Researcher: The binder covers a mostly helical surface of a DUF2007 domain-containing protein from Flavobacteriaceae, where hydrophobic side chains lie among glutamates and an arginine.

The target sequence is: MSEIREETVRIYTGPILMAEALVGRLEEIGIVPIVRDDQQNAIMFGSGSNYSDQIRVFVREDELVRAQPIADAFIAEIEE

The starting minibinder, 69 residues long, is: PSLPEIEASIAELREGIDEVMEPIIEMIKFIFKHGPETGEGKRVTGLLTRFLAAHKELREIVRELEAMQ

Predicted starting complex, target first:
């Protein structure tokens, strides 16, 4: 009986540009994340990031230990 | 298959692909501080998003070259 399953965990939620750049950082170390946009029905024009900027980035569970520090460092780098 | 004669060139492509991320990150820092929803911020955000999509394709191509060795 096979128990091989693809399990993913979310490591980031935010604007699409930030999400795509984080993906680039992760791909530098061989991690290819999954990017999803589940909030496409509530767009607030000109008011900021309530809905259209809630992009989710997922990695596999076995990638989490390597991916989480990268995500944390990326966010810290951007906020400086 | 192994392509030893071009292995150094493939490594240089990989280095270039990775190095491009640094100026992209700097531009993102600028947009984040000045508001990505401003008129100027929206325009640059759109261009960078397109650039990142193209960059991802280039990374995939280089990965395939590396897999050939």
């Amino acid at each position: 009986m096979s128990e091989i399953r693809e399990e993913t965990v979310r490591i980031y939620t935010g604007p699409i540009l930030m999400a795509e750049a984080l993906v680039g950082r992760l791909e530098e170390i061989g991690i290819v994340p999954i990017v999803r946009d589940d909030q496409q029905n509530a767009i607030m024009f000109g008011s900021g990031s309530n809905y259209s900027d809630q992009i989710r980035v997922f990695v596999r569970e076995d990638e989490l230990v390597r991916a989480q520090p990268i995500a944390d460092a990326f966010i810290a780098e951007i906020e400086e | 298959p192994s392509l030893p004669e071009i292995e150094a060139s493939i490594a240089e492509l990989r280095e270039g692909i990775d190095e491009v991320m640094e100026p992209i990150i700097e531009m993102i820092k600028f947009i984040f501080k000045h508001g990505p929803e401003t008129g100027e911020g929206k325009r640059v955000t759109g261009l960078l998003t397109r650039f990142l999509a193209a960059h991802k394709e280039l990374r995939e191509i280089v990965r395939e070259l590396e897999a050939m060795q």

Modeller: Every structure and every shift in binding here comes from computation, with no measurement to confirm it.

Researcher: With serine in place of the binder's Glu37, does binding go down?

Modeller: No, it is predicted to stay level. Neither side chain keeps hold of the target from this loop position. The starting sequence remains the working design.

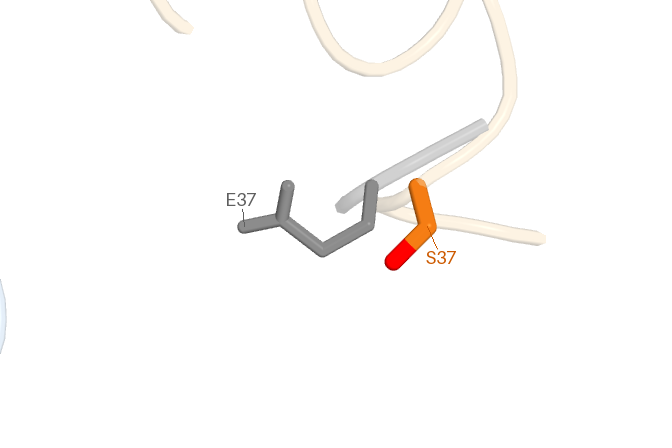
Serine in place of Glu37, with the old binder overlaid on the new pose; close-ups show the old side chain gray, the new one orange and target residues blue, though none is near enough here. Throughout, dashed lines are the polar contacts of just the one model drawn; some don't hold up in repeat predictions, and the text doesn't count them.

Researcher: Is valine in place of Thr49 expected to enhance or reduce affinity?

Modeller: It is expected to do neither. On helix 2, threonine only grazes target Leu17, while valine rests against Ile16 and Leu17. The added contact brings no clear benefit, so threonine stays.

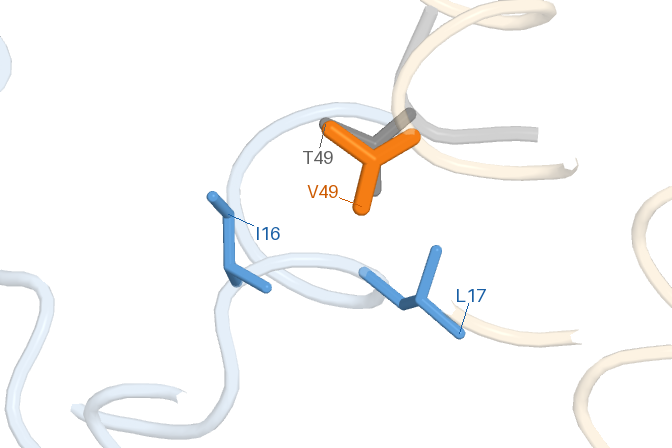
Valine in place of Thr49, with target Ile16 and Leu17.

Researcher: Would phenylalanine in place of Met21 make the complex more or less stable?

Modeller: More stable, by prediction. Methionine on helix 1 lies against target Gly24; phenylalanine reaches Arg25 and Glu28 too. Glycine has no side chain, which plausibly leaves room for a broad ring. Phe21 joins the working design.

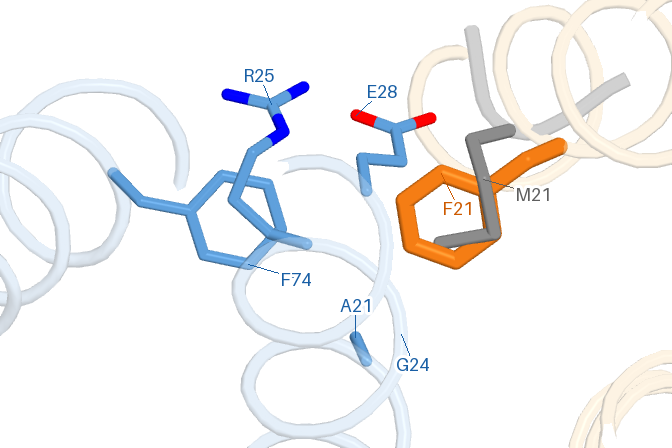
Phenylalanine in place of Met21, with target Gly24, Arg25 and Glu28.

Researcher: Does binding drop with serine in place of Leu52?

Modeller: Yes, predicted binding drops sharply. Leucine on helix 2 sits against target Glu20 and Ala21, whereas the serine design has no reliable placement. A small polar group probably cannot replace that hydrophobic packing.

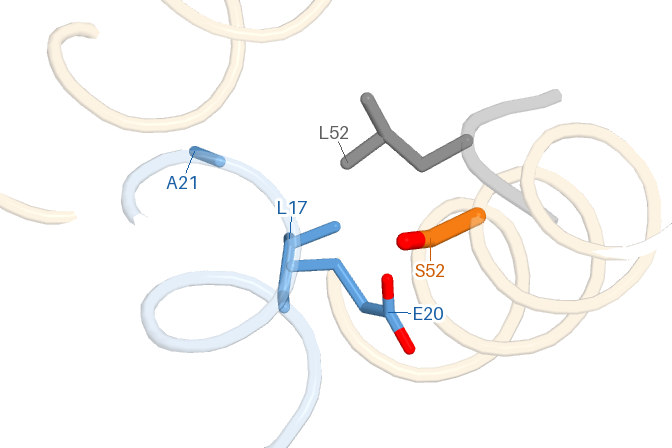
Serine in place of Leu52, with target Leu17, Glu20 and Ala21.

Researcher: Should leucine in place of Phe32 raise or lower affinity?

Modeller: It is expected to lower it greatly. The helix 1 phenylalanine touches target Met18, Ile78 and Glu79; with leucine, the binder's position becomes uncertain. This design may depend on the ring's reach, and Phe32 stays.

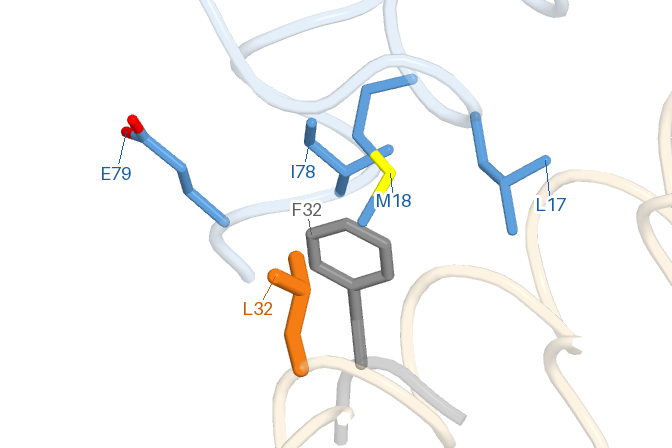
Leucine in place of Phe32, with target Met18, Ile78 and Glu79.

Researcher: With arginine in place of Phe21, is the complex more or less stable?

Modeller: Far less stable, as modelled. No dependable arrangement replaces the ring's packing against target Gly24, Arg25 and Glu28. A positive charge may be hard to bury beside Arg25.

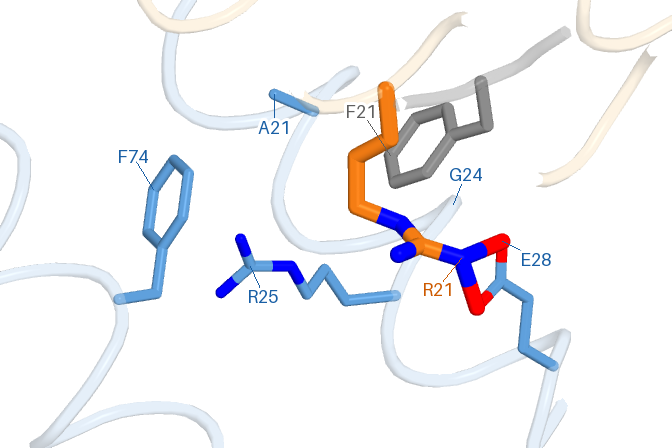
Arginine in place of Phe21, with target Gly24, Arg25 and Glu28.

Researcher: Does methionine in place of Pro23 weaken binding?

Modeller: No, predicted binding rises greatly instead. Neither residue makes lasting contact with the target, but proline disrupts helical hydrogen bonding, so replacing it may let helix 1 settle differently. Binder Phe21 trades target Gly24 and Glu28 for Phe74, while binder Ile28 trades target Leu17 for Met18 and Phe74. The working design now carries Phe21 and Met23.

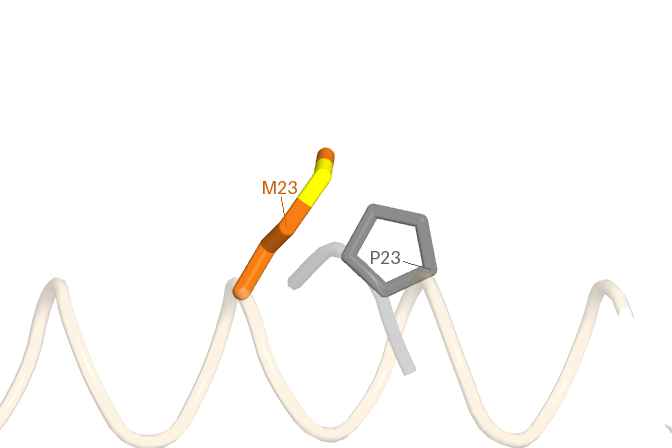
Methionine in place of Pro23, with no target residue near enough to draw.

Researcher: Is isoleucine in place of Phe21 likely to enhance or reduce affinity?

Modeller: A large reduction is expected. The ring now lies against target Ala21, Arg25 and Phe74, and the isoleucine design cannot be placed with confidence. Hydrophobicity alone seems insufficient; a short, branched side chain may fit poorly.

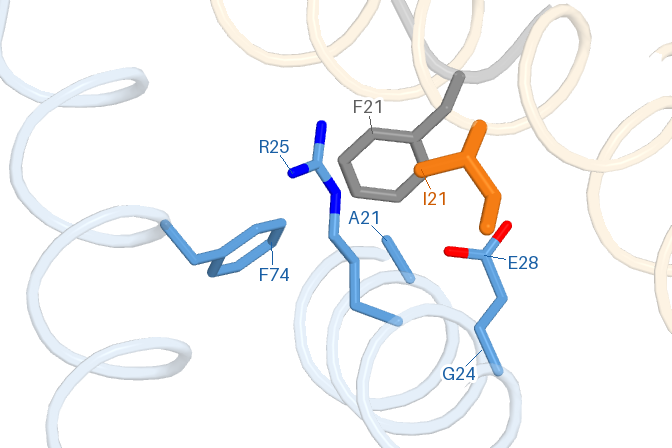
Isoleucine in place of Phe21, with target Ala21, Arg25 and Phe74.

Researcher: Would phenylalanine in place of Leu52 leave the complex more or less stable?

Modeller: Less stable, in the prediction. The ring keeps target Glu20 and Ala21 but loses Leu17. Some contacts form elsewhere, yet binder Ile28 loses target Phe74 and Ile78, and binder Phe32 also loses Ile78. The extra bulk may shift the whole binder.

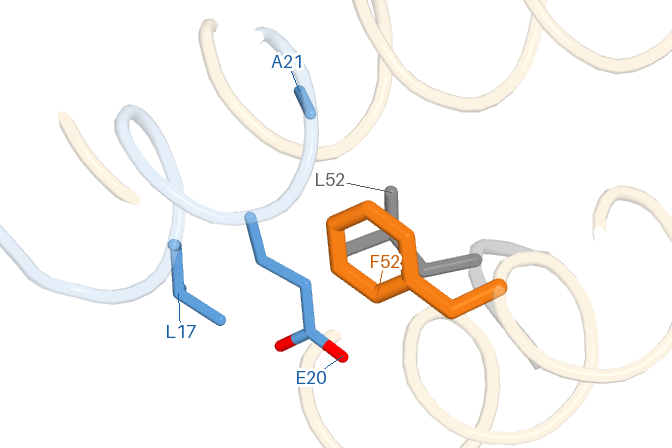
Phenylalanine in place of Leu52, with target Leu17, Glu20 and Ala21.

Researcher: Does binding fall with methionine in place of Arg14?

Modeller: Yes, it is predicted to fall. Arginine on helix 1 just brushes target Glu28, and methionine makes no persistent contact. So little contact explains little, though longer-range attraction to the acidic surface may be lost.

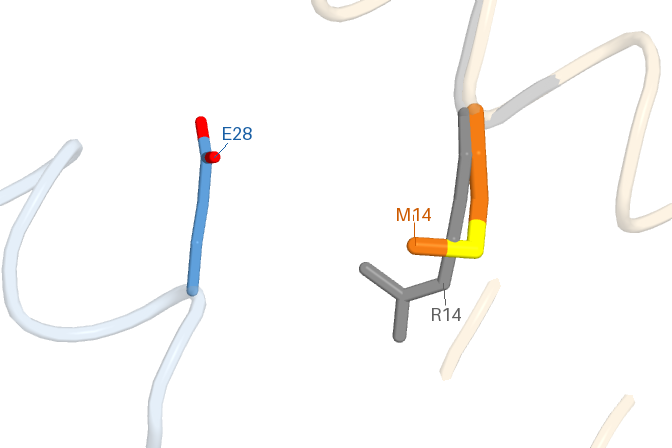
Methionine in place of Arg14, with target Glu28.

Researcher: Should tryptophan in place of Ile28 increase or decrease affinity?

Modeller: A steep decrease is expected. Isoleucine on helix 1 nestles against target Met18, Phe74 and Ile78; tryptophan exchanges Phe74 for Pro15. Despite gains elsewhere, binder Phe32 loses target Met18 and Ile78, and binder His55 loses its hydrogen bond to target Glu28. The large ring probably crowds this patch.

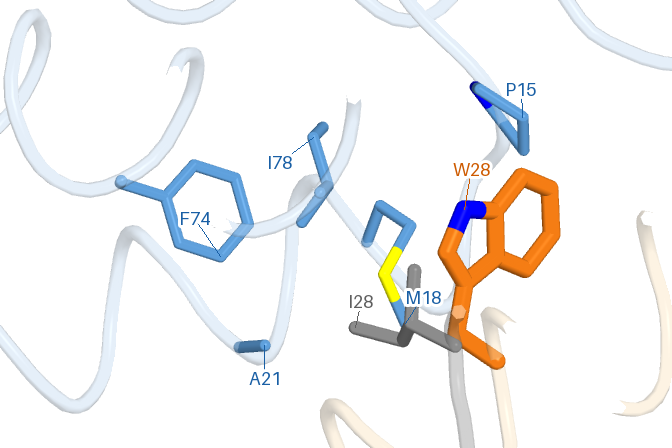
Tryptophan in place of Ile28, with target Pro15, Met18, Phe74 and Ile78.

Researcher: Is the complex more or less stable with lysine in place of Ile17?

Modeller: It is computed to be less stable. Isoleucine on helix 1 hardly reaches target Glu28, while lysine forms a salt bridge with it. However, binder His55 loses its hydrogen bond to that glutamate, and binder Phe21 loses target Phe74. The new pair may cost more than it supplies.

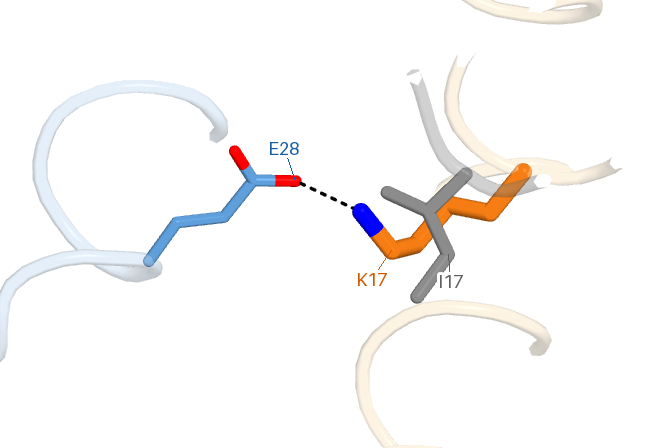
Lysine in place of Ile17, with target Glu28.

Researcher: Does proline in place of Asp18 lower binding?

Modeller: Yes, by a wide predicted margin. Aspartate forms a salt bridge with target Arg25, although it sits near the like-charged Glu28. Proline holds no target contact and probably distorts helix 1, so both charge and backbone may matter.

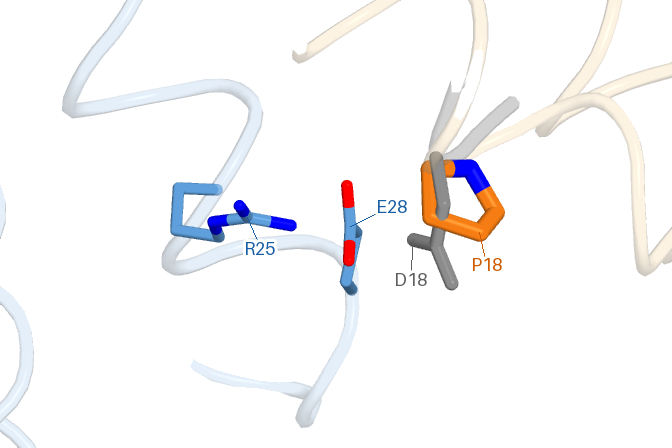
Proline in place of Asp18, with target Arg25 and Glu28.

Researcher: In the current working design, is leucine in place of Phe32 expected to enhance or reduce affinity?

Modeller: It is expected to enhance it. Both side chains meet target Met18 and Ile78, so the contacts do not explain the gain. Only Met23 distinguishes this from the earlier Leu32 design, suggesting that removing the proline changes what fits here. The mutation is carried forward.

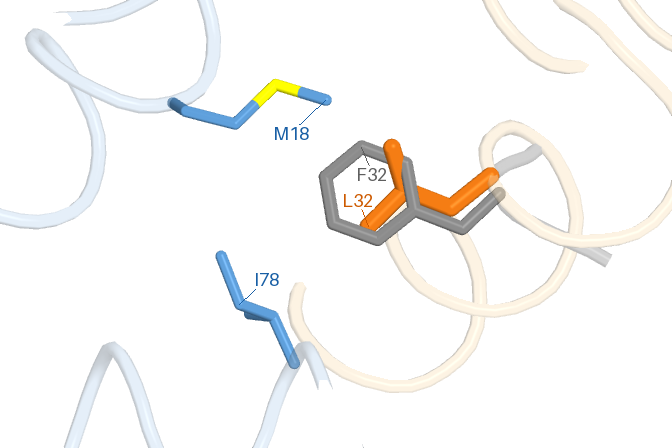
Leucine in place of Phe32, with target Met18 and Ile78.

Researcher: Does binding decline with arginine in place of Lys56?

Modeller: No, it stays about level in the model. Lysine on helix 2 has no regular target partner, while arginine makes a salt bridge to target Glu20. Competition from water may offset the attraction. Lys56 stays.

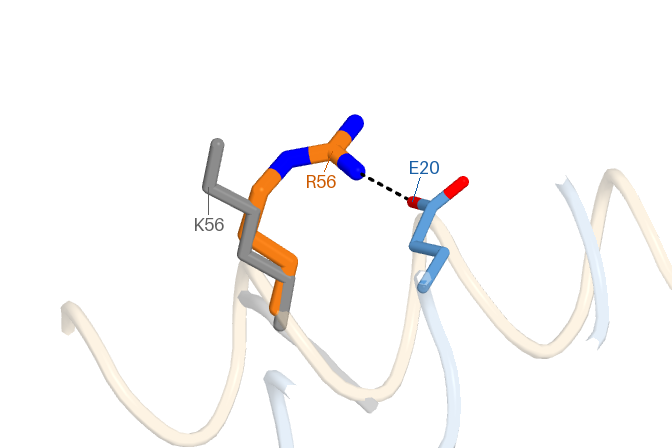
Arginine in place of Lys56, with target Glu20.

Researcher: Would lysine in place of Arg59 enhance or reduce affinity?

Modeller: It is expected to reduce it. Arginine on helix 2 lies across target Gly24 and Glu28 and pairs with Glu27. Lysine pairs with Glu28 instead and hydrogen-bonds to the Gly24 backbone. Binder Asp18 loses its bridge to target Arg25, and binder His55 its bond to target Glu28. Arginine's longer reach may preserve this network.

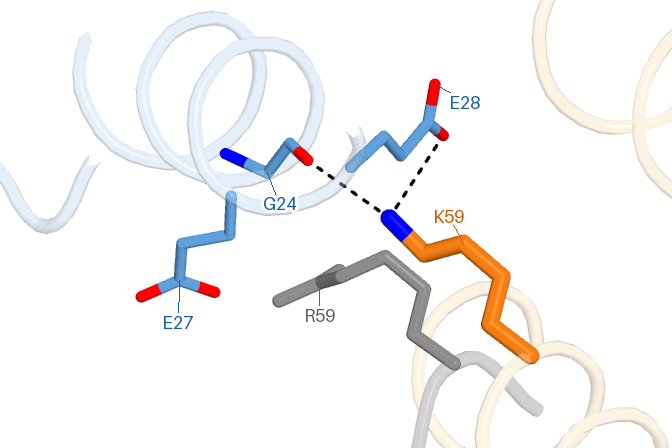
Lysine in place of Arg59, with target Gly24, Glu27 and Glu28.

Researcher: With tyrosine in place of Phe21, would the complex be more or less stable?

Modeller: About equally stable, by prediction. Tyrosine keeps target Arg25 but loses Ala21 and Phe74, suggesting that an aromatic ring against Arg25 is the important feature. Phe21 stays.

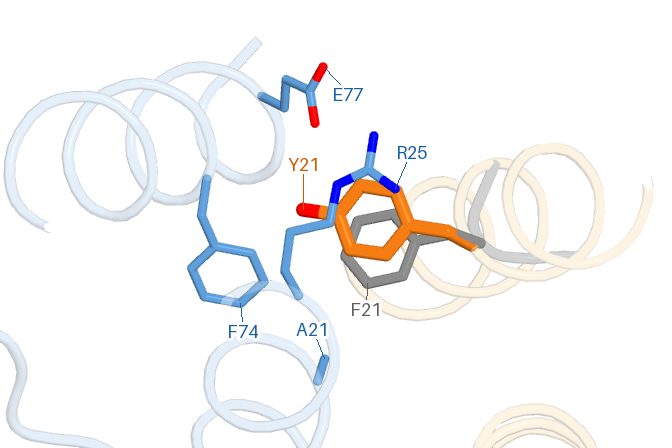
Tyrosine in place of Phe21, with target Ala21, Arg25 and Phe74.

Researcher: Does binding go down with valine in place of Ile28?

Modeller: Yes, predicted binding falls heavily. Valine retains target Met18 and Ile78 but misses Phe74. Being one carbon smaller, it probably leaves a gap in the hydrophobic packing.

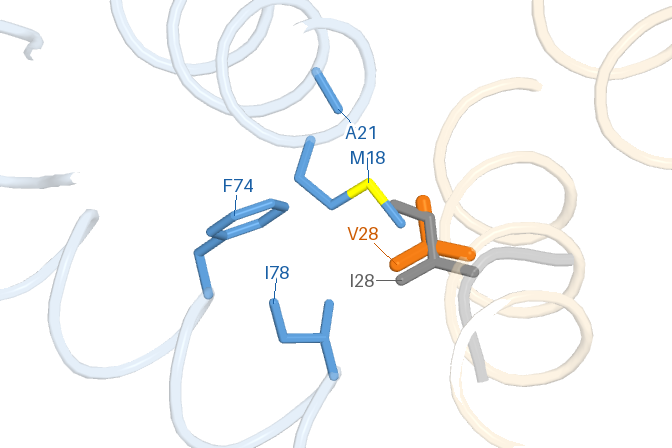
Valine in place of Ile28, with target Met18, Phe74 and Ile78.

Researcher: Which design ranks highest overall?

Modeller: The one carrying Phe21, Met23 and Leu32. It ranks far above the start, with a confidently predicted interface.

Its sequence is: PSLPEIEASIAELREGIDEVFEMIIEMIKFILKHGPETGEGKRVTGLLTRFLAAHKELREIVRELEAMQ

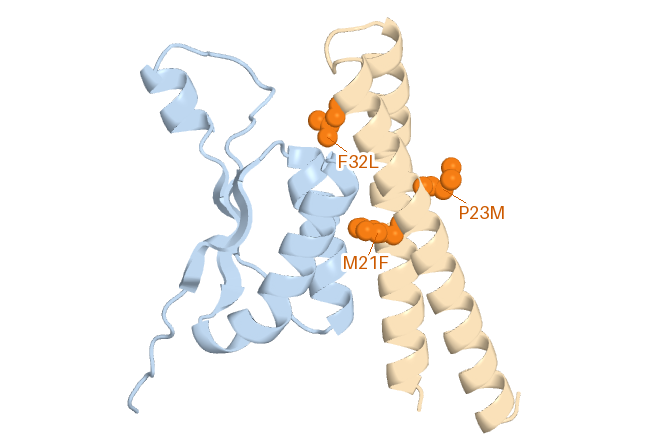
The whole final complex, target pale blue and binder pale orange, with side chains that differ from the start as orange spheres.

Researcher: What does this target want from a binder?

Modeller: The predictions favor closely sized hydrophobic side chains: an aromatic ring at binder position 21 against target Arg25, isoleucine at 28 against target Met18, Phe74 and Ile78, and leucine at 52 against target Leu17, Glu20 and Ala21. They prefer leucine at 32 only once methionine replaces Pro23. Binder Ile25, Lys29 and Leu48 also contact the target, though no mutation tests them.

Among polar residues, they favor keeping binder Arg14 and the network that pairs binder Asp18, His55 and Arg59 with target Arg25, Glu28 and Glu27, respectively. They disfavor proline at 18 or 23, arginine or isoleucine at 21, and the larger or smaller replacements at 28 and 52. Extra salt bridges bring no predicted gain here, and are best avoided where they displace existing contacts.